Reading interface edits in a minibinder against a Clostridiaceae calcium-binding protein

The target is a calcium-binding protein from Clostridiaceae, or possibly one domain of it.

Target sequence: MQWDIECKQDERIYNVIKDVEDSDYMGVMNEWGAYLNKNMKFPFEAIVAENEVYYPIEYGDILKVIRISMIDDLHGVIVDVQKGKHNCTIELCQLETNGENKQLLDDYNMWFSNM

Starting binder sequence: MTALEREFDAILERLRGLEPDPANPVASVEAAFREMMQLVEAVVKRFRESGEVPDGDLSRQARQLRRELRREAKAAIRRILAQ

Folding the sequences together gives this model.
Amino acid sequence: MQWDIECKQDERIYNVIKDVEDSDYMGVMNEWGAYLNKNMKFPFEAIVAENEVYYPIEYGDILKVIRISMIDDLHGVIVDVQKGKHNCTIELCQLETNGENKQLLDDYNMWFSNM
Amino acid sequence: MTALEREFDAILERLRGLEPDPANPVASVEAAFREMMQLVEAVVKRFRESGEVPDGDLSRQARQLRRELRREAKAAIRRILAQ
């Protein structure tokens, strides 16, 4: 899979996707799922940073991200989250974190927003 | 307009022209999105094999189209769910 490399983030993204055929979009999603599942530390705290969210989740909410739930070609990586007593799912791309998963999440979000 | 651009525009217009199945409108949009993504794959393979377009340009245009298809599908689903 092709990716323009201008910085260290681009190098990290390229290393995730480089061995997947350019036309194998779902294969790239599977590589991201495997990579994040191996390297992210769960559970972790994240903030809802995008406006395209639905009750009970709201923009600016702080969520506990429990695990990767599924991978979808339209929505990308989907995670199980907790908001208080609510158990729900959200697209990972709606989230940001300042904790130990920051670089992993930023790299995924950069790729998913530009792919 | 290049031949590649014409092919990609046709794919995007097919998704934009979709009439969601009223019995299962969200699923029909999702299915159409997947079909258009398969068409993008087929076009990319054909143009790569012909060498007609440099690989870098082909990859960048394909990424742009996939992004537009995703945006369109998500917008269609939002309209369905807002009813």

All structures and binding effects described here are computational predictions, not laboratory measurements.

The first candidate is Glu41Arg, in the binder's second helix, where the glutamate rests against target Ser23. Its predicted affinity is compromised, so the starting design remains the parent sequence. Arg41 hydrogen-bonds to the backbone of target Ser23 and forms a salt bridge with target Asp24. Those contacts look favorable and don't explain the loss, though arginine may simply be too long for this spot.

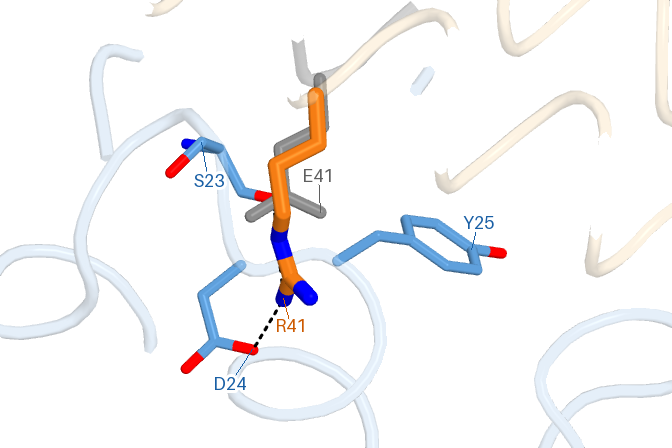
Binder edit Glu41Arg, with the old side chain in gray, the new one in orange, and target Ser23, Asp24 and Tyr25 in blue. Dashes in these pictures mark polar contacts in a single prediction; a bond that most other predictions lack is treated as absent in the text.

Ser59Pro changes a third-helix serine that only grazes target Gln2. Judged against the parent sequence, the modelled hold is neither firmer nor looser, and the serine stays. Proline sits against target Gln2 and Asp22, a gain that may be offset by its poor fit in a helix.

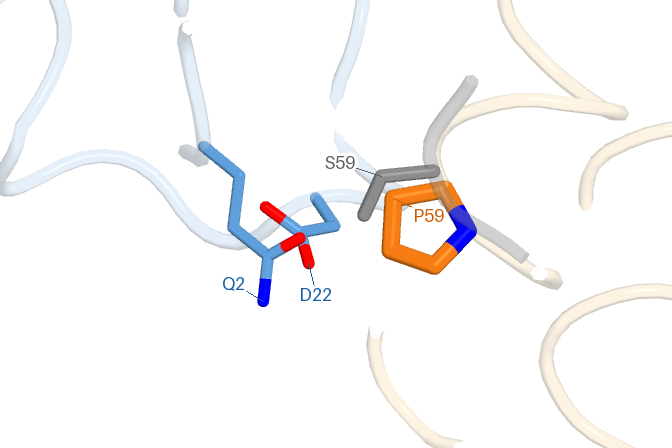
Ser59Pro beside target Gln2 and Asp22.

Arg63Ile/Arg67Tyr/Arg70Lys replaces three third-helix arginines. Binder Arg63 pairs with target Asp4 and touches Met115, binder Arg67 bonds to the backbone of target Asn114, and binder Arg70 meets target Leu74, Phe112 and Met115. The bottom line is that predicted binding is about the same, and the edits are left behind. Ile63 and Tyr67 both lie against target Met115, while Lys70 bonds to the target backbone at Phe112 and Met115. Nonpolar contact may make up for lost polar bonds, but the individual effects can't be separated.

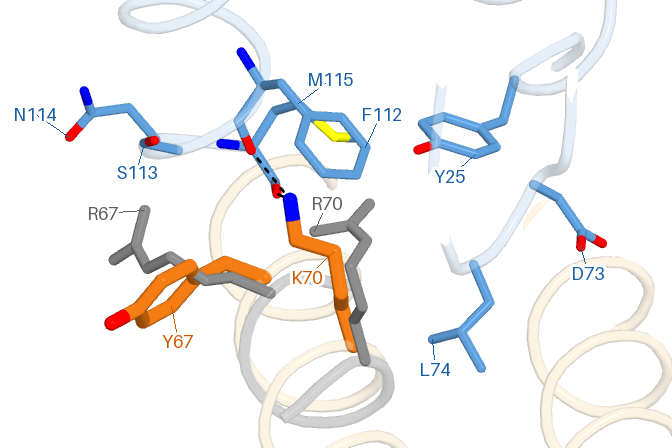
Arg70Lys and Arg67Tyr near target Leu74, Phe112, Asn114 and Met115.

Arg34His alters a second-helix residue that forms salt bridges with Asp72 and Asp73 in a target loop. This edit is predicted to make the binder bind far better, and the candidate becomes the parent sequence. His34 hydrogen-bonds to target Asp73, and elsewhere binder Arg66 gains a bond to the backbone of target Met115. A compact side chain may help this particular sequence settle onto the target, although the local contacts hardly explain so large a gain.

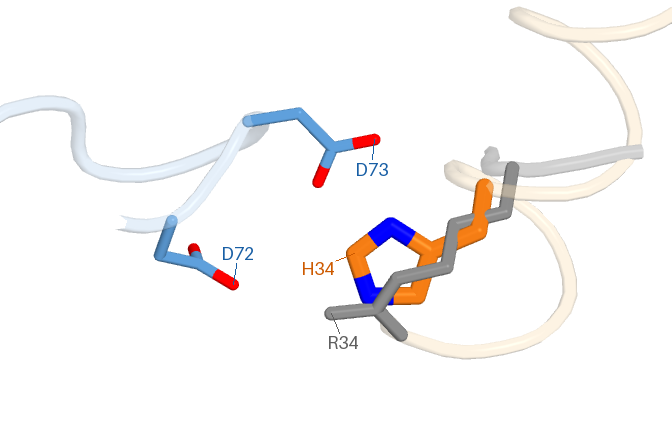
Arg34His with target Asp72 and Asp73.

Glu41Ser removes a glutamate that now touches target Ser23, sits close to the like charge of Asp24 and bonds to the backbone of Tyr25. Compared with the parent sequence, it is predicted to preserve affinity, and it isn't adopted. Ser41 bonds to the backbone of target Ser23 instead. Less repulsion and a replacement hydrogen bond plausibly balance what is lost.

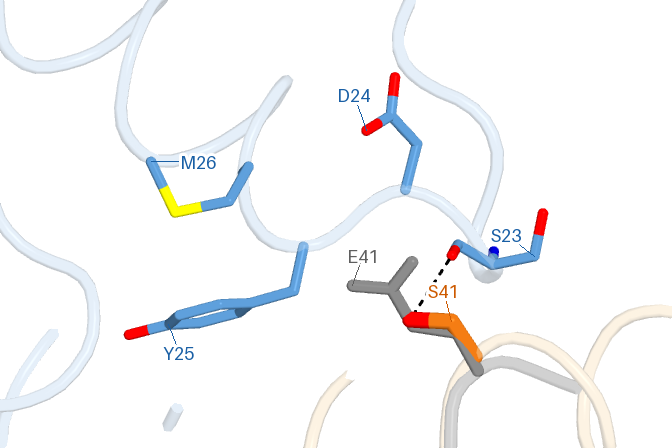
Glu41Ser alongside target Ser23, Asp24 and Tyr25.

His34Arg/Ser59Asp/Lys74Arg edits the histidine bonded to target Asp73, the serine near target Gln2, and a third-helix lysine that touches target Leu74 and pairs with Glu91. Once these are introduced, the computed interaction weakens sharply, so the parent sequence stands. Arg34 bridges to target Asp72 and Asp73, Asp59 finds no lasting partner, and Arg74 keeps the lysine's contacts. Binder Glu30 also loses its hydrogen bond to target His75. Undoing the histidine or adding an acid near an acidic surface could be responsible, but neither is isolated here.

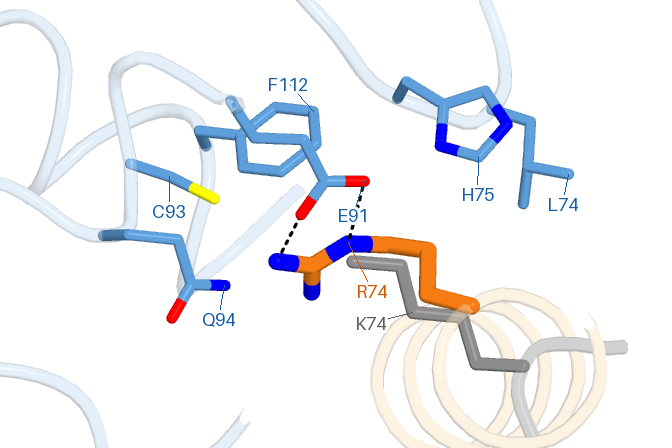
Lys74Arg among target Leu74, His75 and Glu91.

Glu41Met puts a nonpolar chain in place of the glutamate bonded to the backbone of target Tyr25. Predicted affinity is badly compromised, and the edit is dropped. Met41 still touches target Ser23 but makes no hydrogen bond, and binder Arg66 comes away from target Met115. This site probably needs a polar group that can engage the exposed backbone.

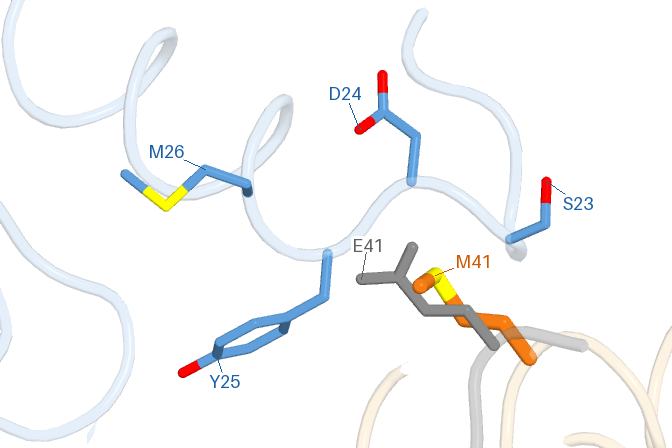
Glu41Met next to target Ser23, Asp24 and Tyr25.

Ser59Glu returns to the serine that skims target Gln2. Against the parent sequence, the modelled hold is looser, so serine is retained. Glu59 lands near target Asp22, and binder Arg63 loses its salt bridge with target Asp4. Charge repulsion is a likely cause, consistent with uncharged proline being tolerated here.

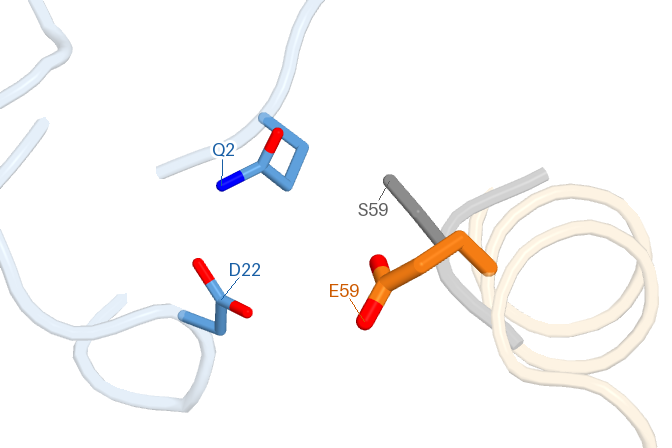
Ser59Glu with target Gln2 and Asp22.

Arg66Lys changes a third-helix arginine that lies against target Tyr25 and Met115 and bonds to the latter's backbone. The upshot is much poorer predicted binding, and the arginine stays. Lys66 scarcely reaches target Met115, and the salt bridge from binder Arg48 to target Asp22 disappears too. Since the charge is conserved, what matters is probably arginine's reach and its flat guanidinium group, which can pack and donate hydrogen bonds at once.

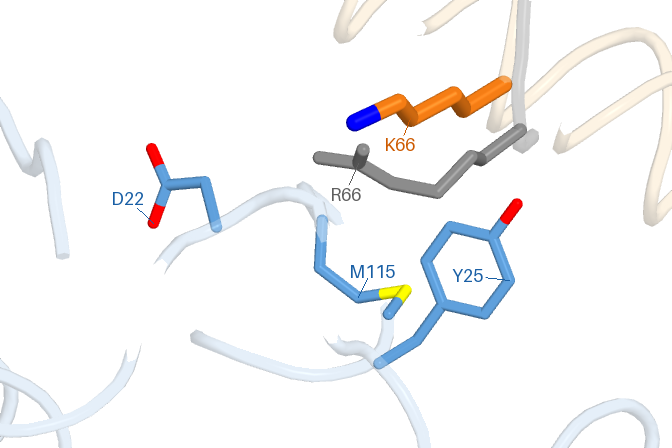
Arg66Lys near target Asp22, Tyr25 and Met115.

Asp55Glu/Arg63Tyr/Arg66Glu lies entirely in the third helix. Binder Asp55 brushes target Gln2, binder Arg63 engages target Trp3, Asp4 and Met115, and binder Arg66 spans target Tyr25 and Met115. Together the edits are expected to make the binder bind far worse, and none is kept. The binder shifts on the target, leaving Glu55 without a stable contact, Tyr63 against target Met1, Ser23 and Tyr25, and Glu66 just brushing Tyr25. Charge reversal at the sensitive position 66 is a reasonable suspect, though the other edits may contribute.

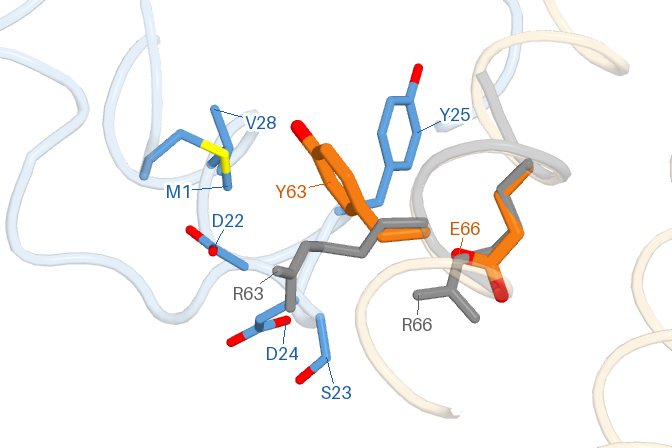
Arg63Tyr and Arg66Glu near target Met1, Ser23 and Tyr25, with the old binder overlaid on the new pose.

Glu41Phe places an aromatic ring where the glutamate meets target Ser23, Asp24 and the Tyr25 backbone. Relative to the parent sequence, it is predicted to reduce affinity greatly and is set aside. Phe41 leans on target Asp22 and Ser23, but its ring cannot replace the backbone hydrogen bond. As with methionine, hydrophobic bulk seems a poor match for this polar stretch.

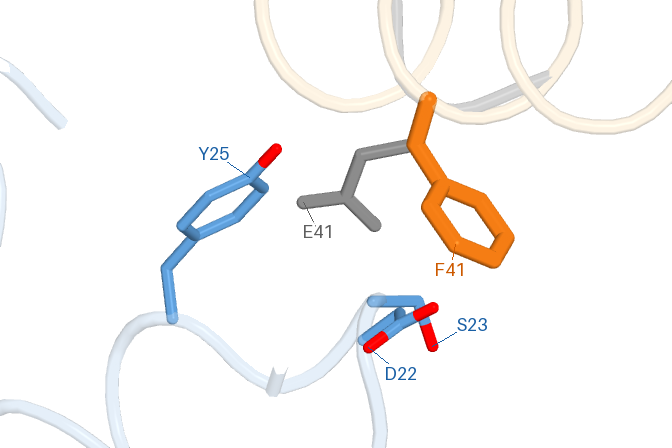
Glu41Phe near target Asp22, Ser23 and Tyr25, with the old binder overlaid on the new pose.

Val44Ala trims a second-helix valine nestled against target Asp22 and Ser23. With it in place, the modelled interaction weakens a great deal, so valine remains. Ala44 has no consistent contact with the target, and binder Arg48 loses its salt bridge with target Asp22. The valine likely supports this target loop in a position that its neighbors can use.

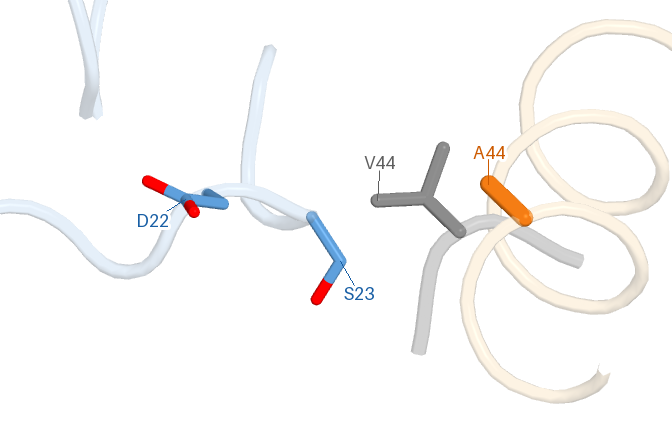
Val44Ala opposite target Asp22 and Ser23.

Arg48Leu/Arg60Leu/Arg63Leu swaps out arginines that pair with target acids: Arg48, in the second helix, with Asp22, and the other two, in the third, with Asp4. The net result is far poorer predicted binding, and the parent sequence is unchanged. The binder can't be placed reliably on the target, so there are no new contacts to interpret. Losing so much charge complementarity at once is a plausible cause.

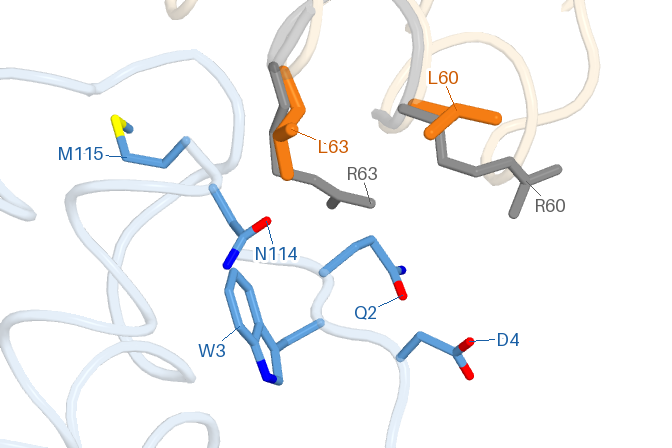
Arg63Leu and Arg60Leu with target Trp3, Asp4 and Met115.

Glu41Asp takes one methylene out of the acid that touches target Ser23 and Asp24 and bonds to the Tyr25 backbone. Measured against the parent sequence only in the model, the hold is firmer, and this becomes the new parent sequence, carrying His34 and Asp41. The aspartate keeps the contact with target Ser23 and the bond to Tyr25, while crowding Asp24 less. A short hydrogen-bond acceptor appears to fit best, which agrees with serine being tolerated and the larger arginine, methionine and phenylalanine faring worse.

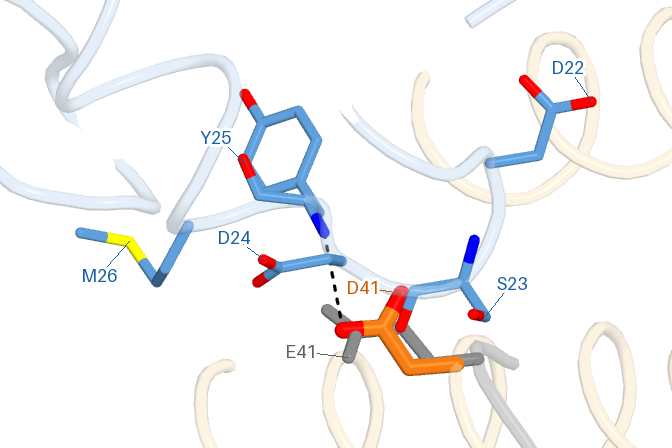
Glu41Asp beside target Ser23, Asp24 and Tyr25.

Phe33His exchanges a second-helix ring that rests on target Asp73 and Leu74. The binder is predicted to bind no differently, so Phe33 stays in the parent sequence. His33 touches the same target residues, suggesting that either flat ring can cover this patch.

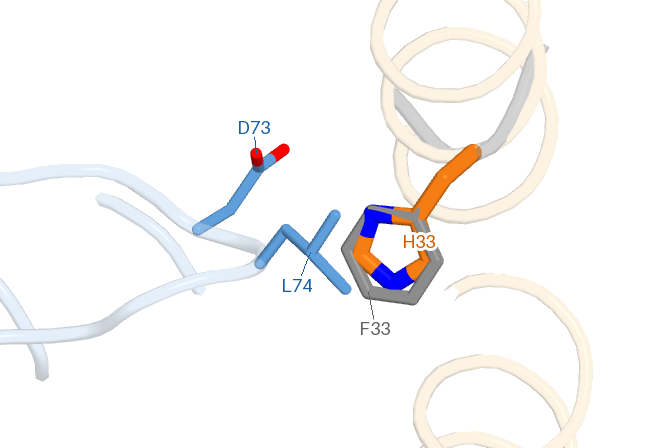
Phe33His against target Asp73 and Leu74.

Phe33His/His34Arg/Arg48Glu combines that ring swap with edits to the histidine bonded to target Asp73 and the arginine paired with target Asp22. The combination is predicted to make the binder bind better, and all three edits enter the parent sequence. His33 now hydrogen-bonds to target Asp73, while Arg34 bridges to target Asp72 and Asp73 and adds a backbone hydrogen bond to the latter. Glu48 sits near target Glu21 and Asp22, an apparently repulsive arrangement that doesn't explain the gain. His33 and Arg34 may work together, given that His33 alone is neutral and Arg34 fares worse beside Phe33, but no single edit can take the credit.

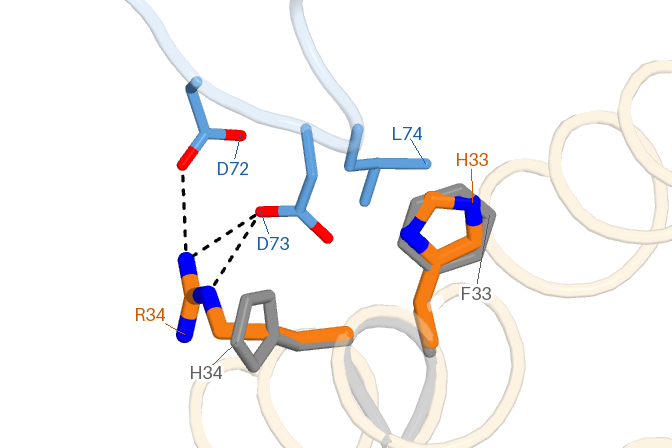
Phe33His and His34Arg with target Asp72, Asp73 and Leu74.

Lys74Arg, now on its own, changes the lysine that touches target Leu74 and pairs with target Glu91. It is predicted to preserve the affinity of the parent sequence and isn't carried forward. Arg74 bridges to both Glu52 and Glu91 of the target but no longer rests on Leu74, and binder Arg70 loses its bond to the backbone of target Met115. The gains and losses seem to cancel.

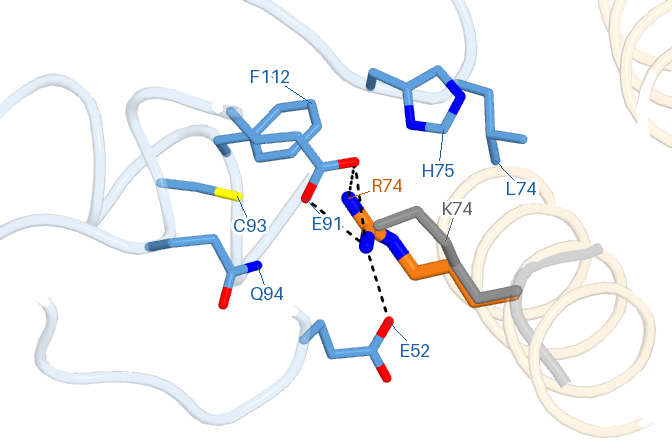
Lys74Arg near target Glu52, Leu74 and Glu91.

His33Lys/Arg70Ile/Arg78Lys involves both contacting helices. Binder His33 covers target Asp73 and Leu74, binder Arg70 bonds to the target backbone at Phe112 and Met115, and binder Arg78 pairs with target Glu52. Once the edits are made, the computed interaction weakens severely, and they are discarded. Lys33 still reaches target Asp73 and Leu74, but Ile70 merely touches target Met115 and Lys78 has no regular partner. The lost polar bonds at 70 and 78 are the likeliest explanation, though their shares are unknown.

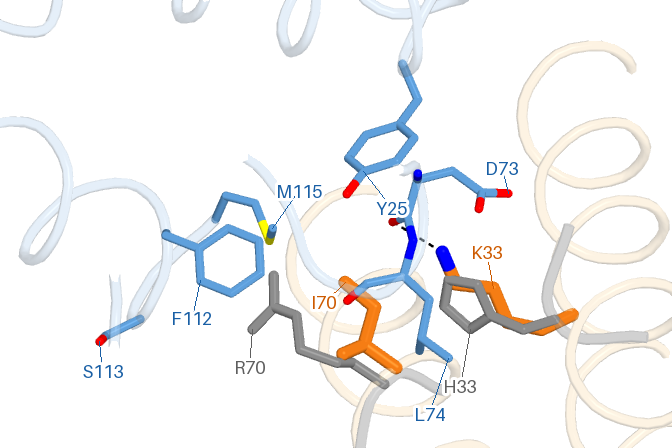
Arg70Ile and His33Lys among target Asp73, Leu74, Phe112 and Met115.

Arg60Lys edits a third-helix arginine that, in the current parent sequence, only brushes target Asp4. Predicted affinity is essentially unaltered, and the arginine is kept. Lys60 makes no persistent contact, so this peripheral position probably has little to lose from a swap that conserves charge.

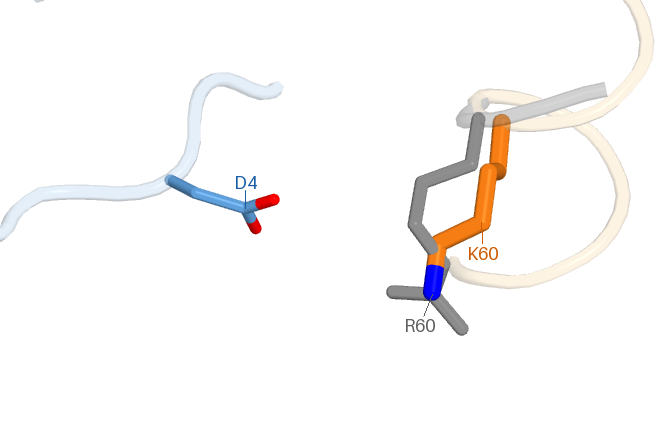
Arg60Lys beside target Asp4.

The best design overall is the Phe33His/His34Arg/Arg48Glu candidate, which also inherits Asp41. Because position 34 is arginine again, it differs from the start by Phe33His/Glu41Asp/Arg48Glu. It is predicted to bind far better than the start, with a confidently modelled interface.

Final binder sequence: MTALEREFDAILERLRGLEPDPANPVASVEAAHREMMQLVDAVVKRFEESGEVPDGDLSRQARQLRRELRREAKAAIRRILAQ

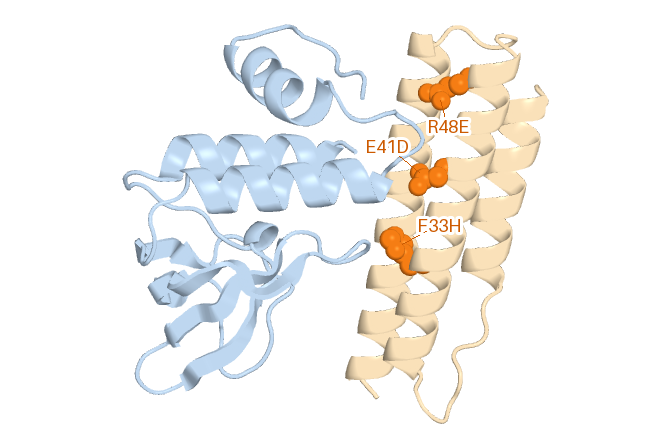
The whole final complex, with the target in pale blue, the binder in pale orange, and binder His33, Asp41 and Glu48 as orange spheres.

The predictions favor a binder that meets this target's acidic loops and exposed backbone with polar side chains of suitable length. On the binder's second helix, that means a short acceptor, preferably aspartate, at 41 for the backbone of target Tyr25, and valine at 44 against target Asp22 and Ser23. Binder positions 33 and 34 are best chosen together to suit target Asp72, Asp73 and Leu74. Histidine at 34 does well beside Phe33, while the best design has Arg34 beside His33, along with Glu48, whose own contribution is unresolved.

On the third helix, the predictions favor arginine at 66 against target Tyr25 and Met115, and a long hydrogen-bond donor at 70 for the target's C-terminal backbone. Basic residues at binder 63, 74 and 78 complement target Asp4, Glu91 and Glu52, although 63, 70 and 78 are only edited in combinations. Lysine and arginine serve equally at 60 and 74. What the predictions disfavor is a bulky or hydrophobic residue at 41, trimming 44 to alanine, an acid at 59, replacing Arg66 even with lysine, and stripping the charges from 48, 60 and 63 together.